Changing a minibinder against Rickettsia bellii thymidylate kinase

The target is thymidylate kinase from Rickettsia bellii: MSKLKQGTFITFEGGEGIGKSTQCQMLYEYLKSQNIPVILTREVGGTNVAEKMREILVHTDLLPMSELLQAMAARYDHMVKKIIPALQAGNIVICDRFIDSTACYQGLELENGIELVYNLHKDLMPPLMPDLTFFIDVESSIAIERVNSRNMSNKFDVRGLDFYNKIYDCFKGLSKKFPERIVTIKASDLNPEQVHELIKKHLNLI

The starting binder is: DDELDAGLVETILMLALLRADPDLDDEDKDSVAAIMELLMRYLARRRARQRGPGRIVFPRRKYRGDMRALRDFLGDEFDDFARDNGVEFRDD

This is the structural model for those sequences.
């Protein structure tokens, strides 16, 4: 029997090149095939306002703290207009990136910034956390190679292995800090279908 | 800390500029305004706890273009916000 209840909020987290968006899509399509009410969304974005706030985040030279707060402002709109109403209507919500991405991509650059992200969530956001977060665990060397292969040219990836390791270590640390919410899926040597099967087994869908 | 207050101010200013976007409909403008109010209330609570809070200072060179855009779209609202929150743009 599936343990997946109406109104369950699921997030997918991890660095670049790990197949996160693919897994979000595969789970979404599977649940739809089972006639389970579900929506798929992503951050930063998900509403017209949040997408415009994403444009500010990407294209404006902000203070590091403002980058974090801009991401959280976009999240507020996304939660109020889309995520919470969908959950209340009984949908499963699958979200590609959420608070853990803000902690690692924006918070890590600030002294005590990771803790700050979670404290700001408590202070500013509606009182909702993901019920379950899948951390797609792909070794940094494999992840960066996957990104470089897709780009046909390494000229567009200037962040290097040190950045990938920093982000990976951050998500790994969060998985240990929040073991009841964050489930690690070891994916380095698995194809997308194998990763999808592990996710479905965890959710008791198979 | 002081970094959080400065970040809150910069974020509020960017949202004020977004609120002025003529392509947003009234519901979206109201959404932006609600988020601005949320952040302004949070900033106000933080500054009240600081007993005699200082000014929030930004380097003028970094924000010169943004200041022009904000003044062009917001007029007196920009100056009112800066005054009310002790916000200054100073040469380095």

All structures and binding effects here are computed rather than measured, so they may be mistaken.

The first mutant changes binder Gly7 to Ile, Glu10 to Arg and Phe58 to Ile. Gly7 and Phe58 only graze the target, while Glu10 lies against target Leu62 and hydrogen-bonds to target Ser66 and the Leu63 backbone. Is this expected to enhance or reduce affinity?

It is expected to reduce it greatly, so the starting design remains the running best. Ile7 meets target Met65, Ser66 and Leu69, but Arg10 and Ile58 find no lasting partner. Crowding at position 7 may contribute.

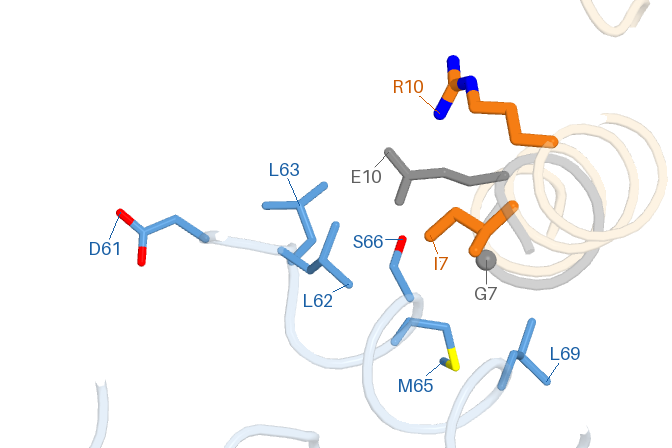
Gly7 to Ile and Glu10 to Arg near target Leu63 and Ser66, with old side chains gray, new ones orange and target residues blue. The close-ups each come from a single predicted structure, whose polar contacts are dashed; the discussion ignores those that don't recur across predictions.

Next, binder Glu10 to Ile replaces that hydrogen-bonding side chain alone. In which direction does it push binding?

Predicted binding stays put, and the change is dropped. Ile10 merely brushes target Leu62 and Ser66, suggesting that the glutamate's hydrogen bonds are dispensable.

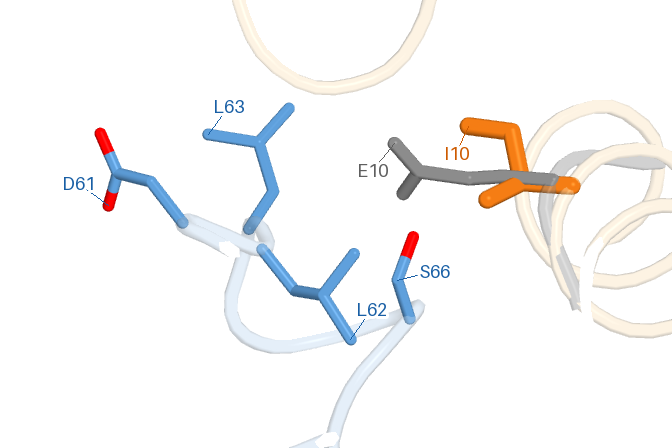
Glu10 to Ile near target Leu62, Leu63 and Ser66.

Binder Gly7 to Val and Glu10 to Phe alter the same pair beside target Ser66. Do they reduce affinity?

Yes, predicted affinity falls. Val7 presses against target Met65, Ser66 and Leu69, while Phe10 makes no stable contact. Since Glu10 can be replaced, a branched residue at position 7 is a plausible culprit.

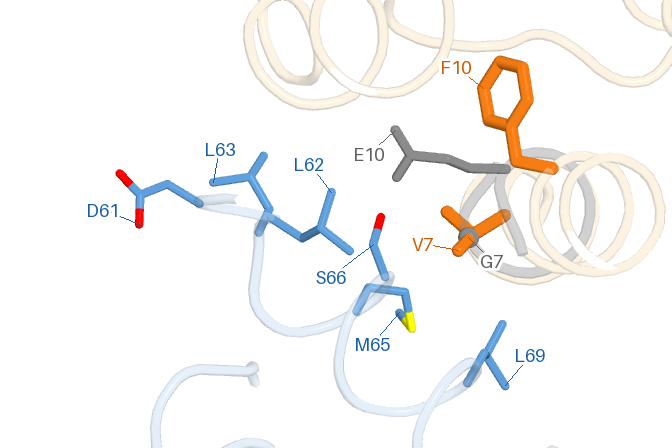
Gly7 to Val and Glu10 to Phe near target Met65, Ser66 and Leu69.

Another mutant combines binder Leu4 to Phe, Gly7 to Met and Asp28 to Gln. Leu4 touches target Met65 and Leu69; Asp28 hydrogen-bonds to target Asn48 and pairs with target Lys81. Is it worse at binding than the running best?

Yes, it is predicted to be far worse. Phe4 loses target Leu69, Met7 reaches target Leu62 and Met65, and neutral Gln28 keeps only target Val49. Both added bulk and the lost salt bridge could matter.

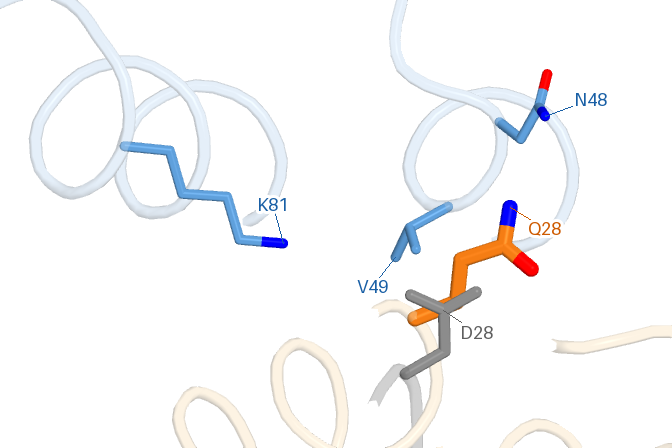
Asp28 to Gln near target Asn48, Val49 and Lys81.

Binder Glu37, in the second helix, has no lasting target contact. Is Glu37 to Asp likely to harm binding?

No, it is predicted to help, and this becomes the running best. Asp37 also stays clear of the target, so contacts do not explain the gain.

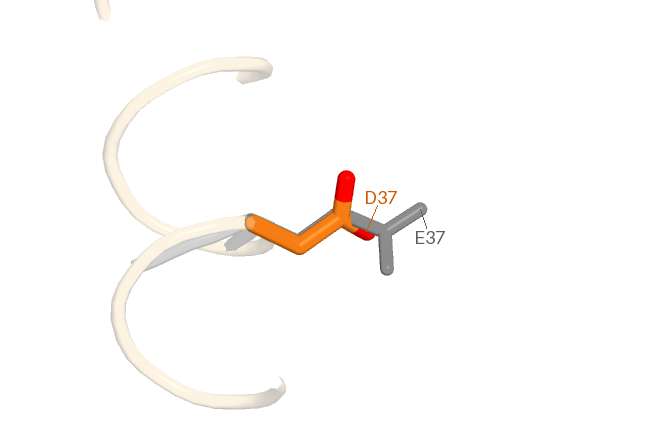
Glu37 to Asp, with no target residue close enough to draw.

Binder Leu4 and Thr11 touch target Leu69, and binder Ile35 rests on target Ala73, Tyr76 and Asp77. Are Leu4 to Val, Thr11 to Gln and Ile35 to Arg expected to enhance or reduce affinity?

A large reduction is expected. The binder shifts, Val4 and Gln11 leave target Leu69, and Gln11 hydrogen-bonds to target Ser66. Arg35 lies against target Ala73 and Ala74, probably a poor home for a charge.

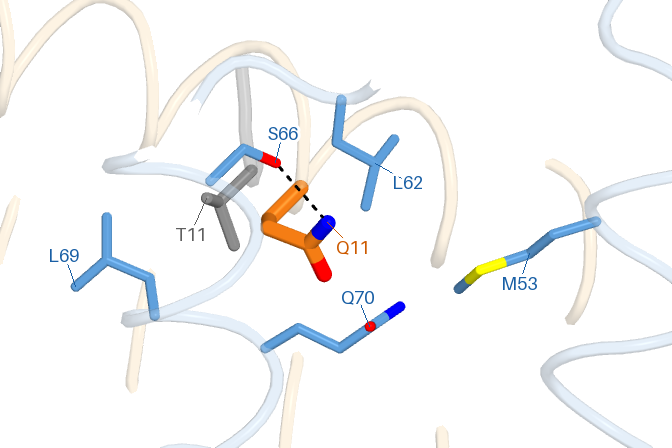
Thr11 to Gln near target Ser66, Leu69 and Gln70.

In the running best, Gly7's backbone hydrogen-bonds to target Ser66, and Asp21 forms a salt bridge with target Lys52. Which way do Gly7 to Ala and Asp21 to Glu push binding?

Downward, in the prediction. Ala7 contacts target Met65 and Ser66, and Glu21 keeps the bridge, but binder Glu10 loses target Leu62 and Leu63. Neither change can be singled out.

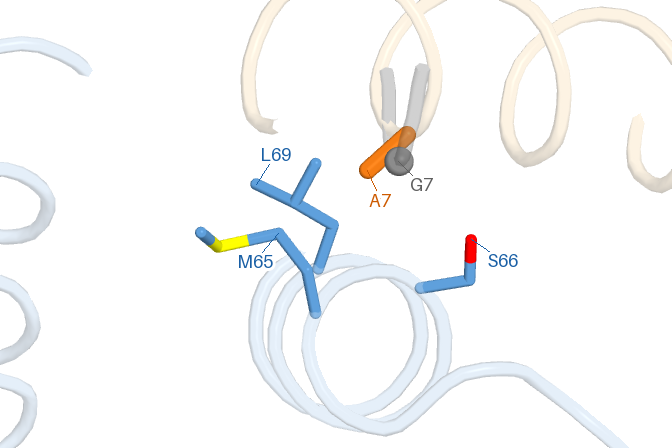
Gly7 to Ala near target Met65, Ser66 and Leu69.

Binder Glu3 leans on target Met65, while binder Ala82 is off the interface. Do Glu3 to Ala and Ala82 to Leu reduce affinity?

No, computed affinity rises slightly, and both are kept. Ala3 hardly reaches target Met65 and Leu82 gains no partner, so the glutamate's contact seems unnecessary.

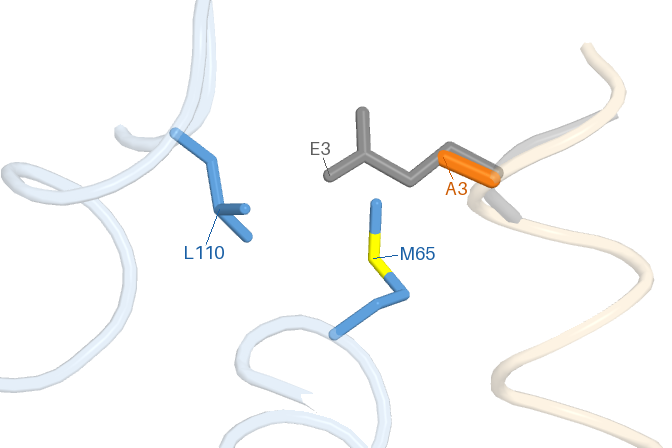
Glu3 to Ala near target Met65 and Leu110.

Binder Leu13 to Met and Gly86 to Asp alter helix and loop positions without stable target contacts. Does this mutant bind worse than the running best?

No, it is modelled as slightly better and takes over. Neither new residue engages the target, leaving the gain unexplained.

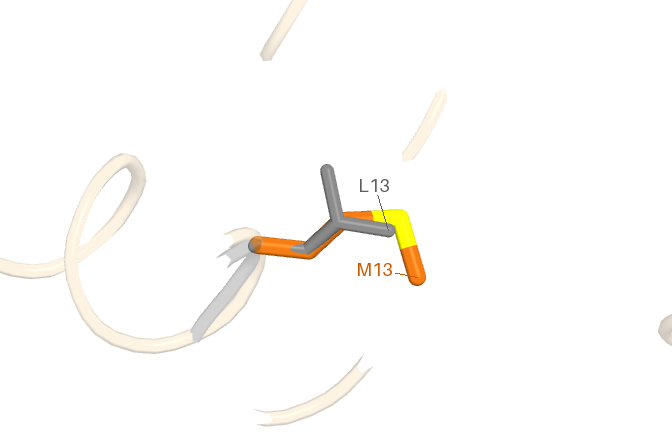
Leu13 to Met, with no target residue nearby.

Binder Asp2 has no target partner, Gly7 bonds to target Ser66, and Leu38 touches target Tyr76 and Leu124. Are Asp2 to Glu, Gly7 to Ala and Leu38 to Ile likely to be harmful?

No, they are predicted to be neutral and are not kept. Glu2 stays free, Ile38 loses target Leu124, and Ala7 preserves the backbone bond. Alanine apparently can fit here.

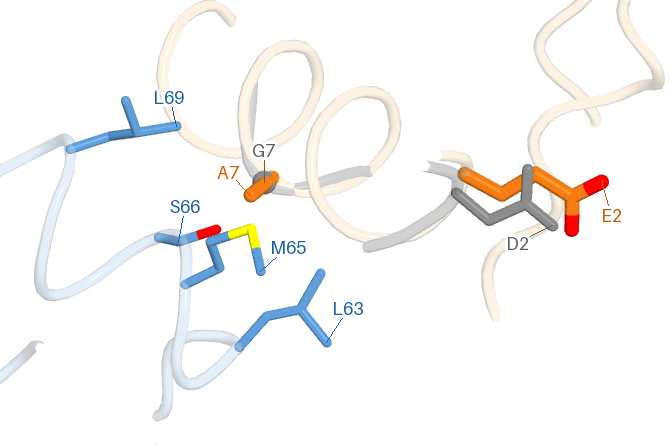
Gly7 to Ala and Asp2 to Glu, with target Met65 and Ser66.

Binder Glu10 bonds to target Leu63 and Ser66, Met14 covers target Ile56 and Leu62, and Leu24 touches target Lys52. Should Glu10 to Leu, Met14 to Tyr and Leu24 to Glu enhance or reduce affinity?

A reduction is expected. Leu10 cannot make the side-chain hydrogen bonds, and Tyr14 adds target Thr60. Glu24 pairs with target Lys52 as binder Asp21 lets go, so it may merely trade one bridge for another while packing elsewhere loosens.

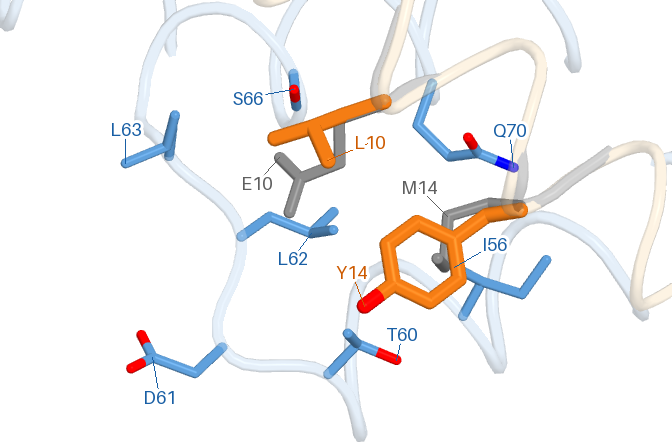
Glu10 to Leu and Met14 to Tyr near target Ile56, Leu62 and Ser66.

Binder Leu8 sits against target Leu69. In which direction does Leu8 to Phe push binding?

Predicted binding holds level, and leucine stays. The ring adds target Leu124, but binder Leu4 loses target Leu69, perhaps cancelling the benefit.

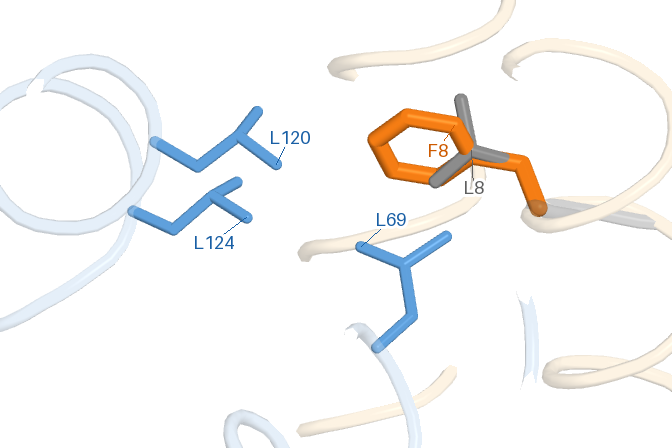
Leu8 to Phe near target Leu69, Leu120 and Leu124.

Binder Ala6 and Leu39 only skim the target, while Thr11 touches target Leu69. Do Ala6 to Phe, Thr11 to Val and Leu39 to Val reduce affinity?

No, modelled affinity seems steady, and none is retained. Phe6 and Val39 lack lasting contacts. Val11 meets target Leu69 and Gln70, probably fitting because it resembles threonine in shape.

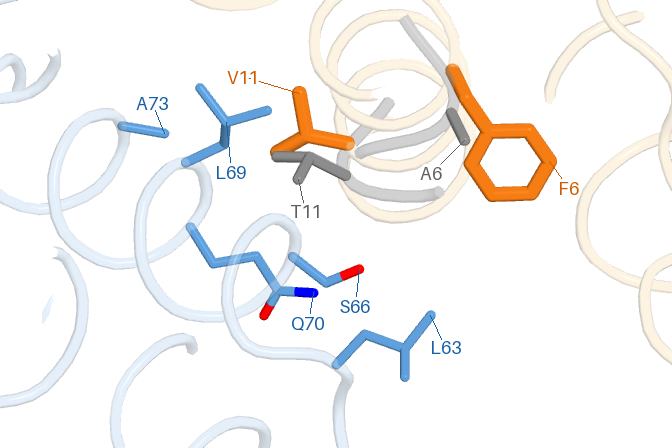
Thr11 to Val and Ala6 to Phe, with target Ser66, Leu69 and Gln70.

Binder Asp2 to Ala alters a free position, while Tyr42 to Lys replaces a ring that touches target Leu120 and Leu124 and hydrogen-bonds to target Asp123. Is this mutant worse than the running best?

No, predicted binding is comparable, and the running best stands. Binder Lys42 and Arg45 form salt bridges with target Asp123, possibly offsetting lost contact with target Leu120.

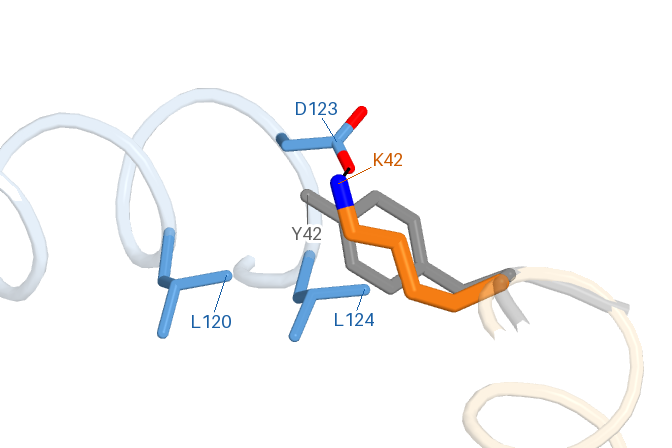
Tyr42 to Lys near target Leu120, Asp123 and Leu124.

Binder Leu15 nestles against target Met53. Is Leu15 to Phe likely to harm binding?

Yes, the predicted harm is large. Phe15 reaches target Ala73 as well as Met53, while binder Ile35 loses that alanine and binder Lys62 loses a hydrogen bond to target Asp61. The ring probably overfills a snug space.

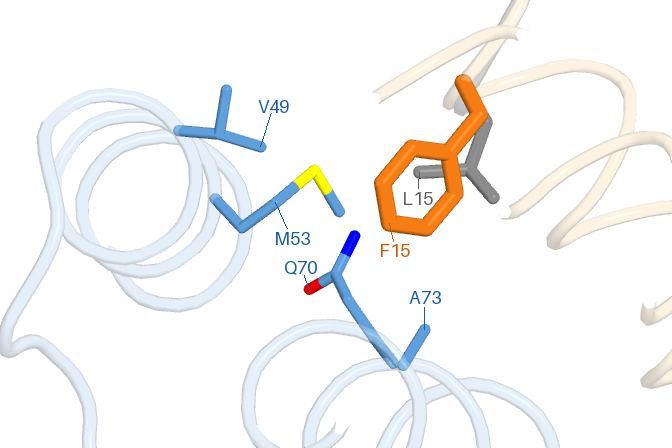
Leu15 to Phe near target Met53 and Ala73.

Binder Asp72 to Arg, Asp84 to Arg and Asn85 to Phe affect the third and fourth helices, at positions without target partners. Are they expected to enhance or reduce affinity?

A slight enhancement is expected, and all are carried forward. None gains a lasting contact, so the interface offers no explanation.

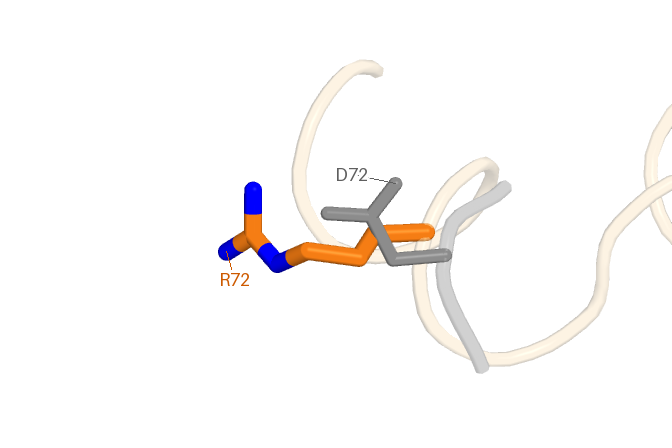
Asp72 to Arg, with no target residue within drawing range.

Binder Leu4 touches target Met65 and Leu69, Leu15 meets target Met53, and Val32 meets target Val49. Which way do Leu4 to Glu, Leu15 to Val and Val32 to Gln push binding?

Predicted binding goes down. Val15 keeps its partner, but Glu4 loses target Leu69 and Gln32 loses target Val49. Polar side chains probably suit these greasy spots poorly.

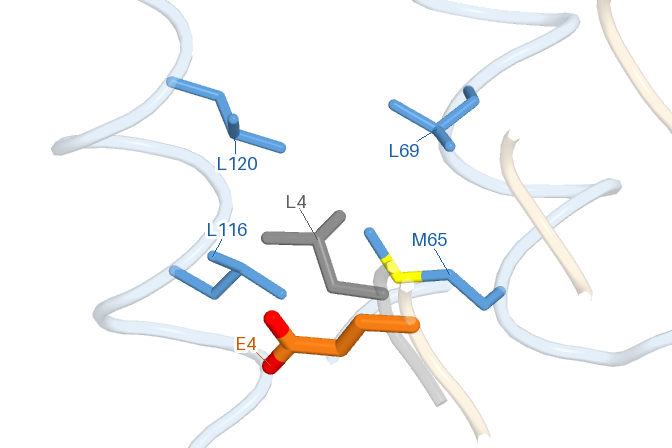
Leu4 to Glu near target Met65 and Leu69.

The overall best, predicted to bind far better than the start, carries Glu3 to Ala, Leu13 to Met, Glu37 to Asp, Asp72 to Arg, Ala82 to Leu, Asp84 to Arg, Asn85 to Phe and Gly86 to Asp: DDALDAGLVETIMMLALLRADPDLDDEDKDSVAAIMDLLMRYLARRRARQRGPGRIVFPRRKYRGDMRALRRFLGDEFDDFLRRFDVEFRDD

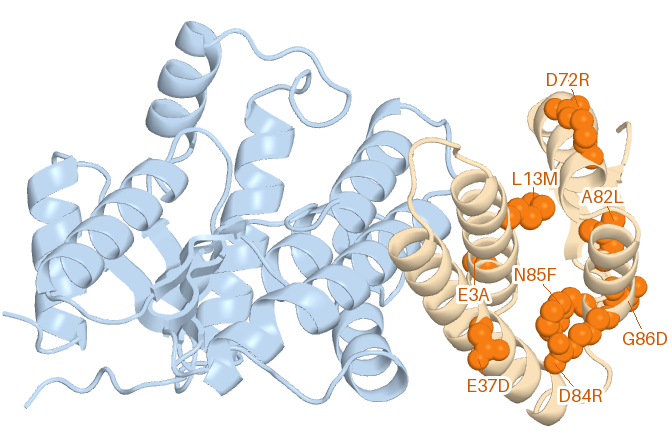
The final complex, with the target pale blue, the binder pale orange and changed side chains as orange spheres.

The predictions favor preserving the hydrophobic face of the binder's first two helices, since the retained changes lie almost entirely outside the interface. That means nonpolar residues at 4 and 8 and threonine or valine at 11 against target Leu69, methionine at 14 on target Ile56 and Leu62, and leucines at 15 and 18 on target Met53. Aliphatic residues at 32, 35 and 38 cover target Val49, Ala73 and Tyr76.

Around this face, the favored design sets Asp21 and Asp23 against target Lys52, Asp28 against target Lys81, and Lys62 against target Asp61. Binder position 10 accepts glutamate or isoleucine, and 42 accepts tyrosine or lysine. The predictions most clearly disfavor phenylalanine at 15. Less certainly, because those changes come in groups, they also disfavor anything larger than alanine at 7, losing the charge at 28, and polar or charged residues at 4, 32 and 35.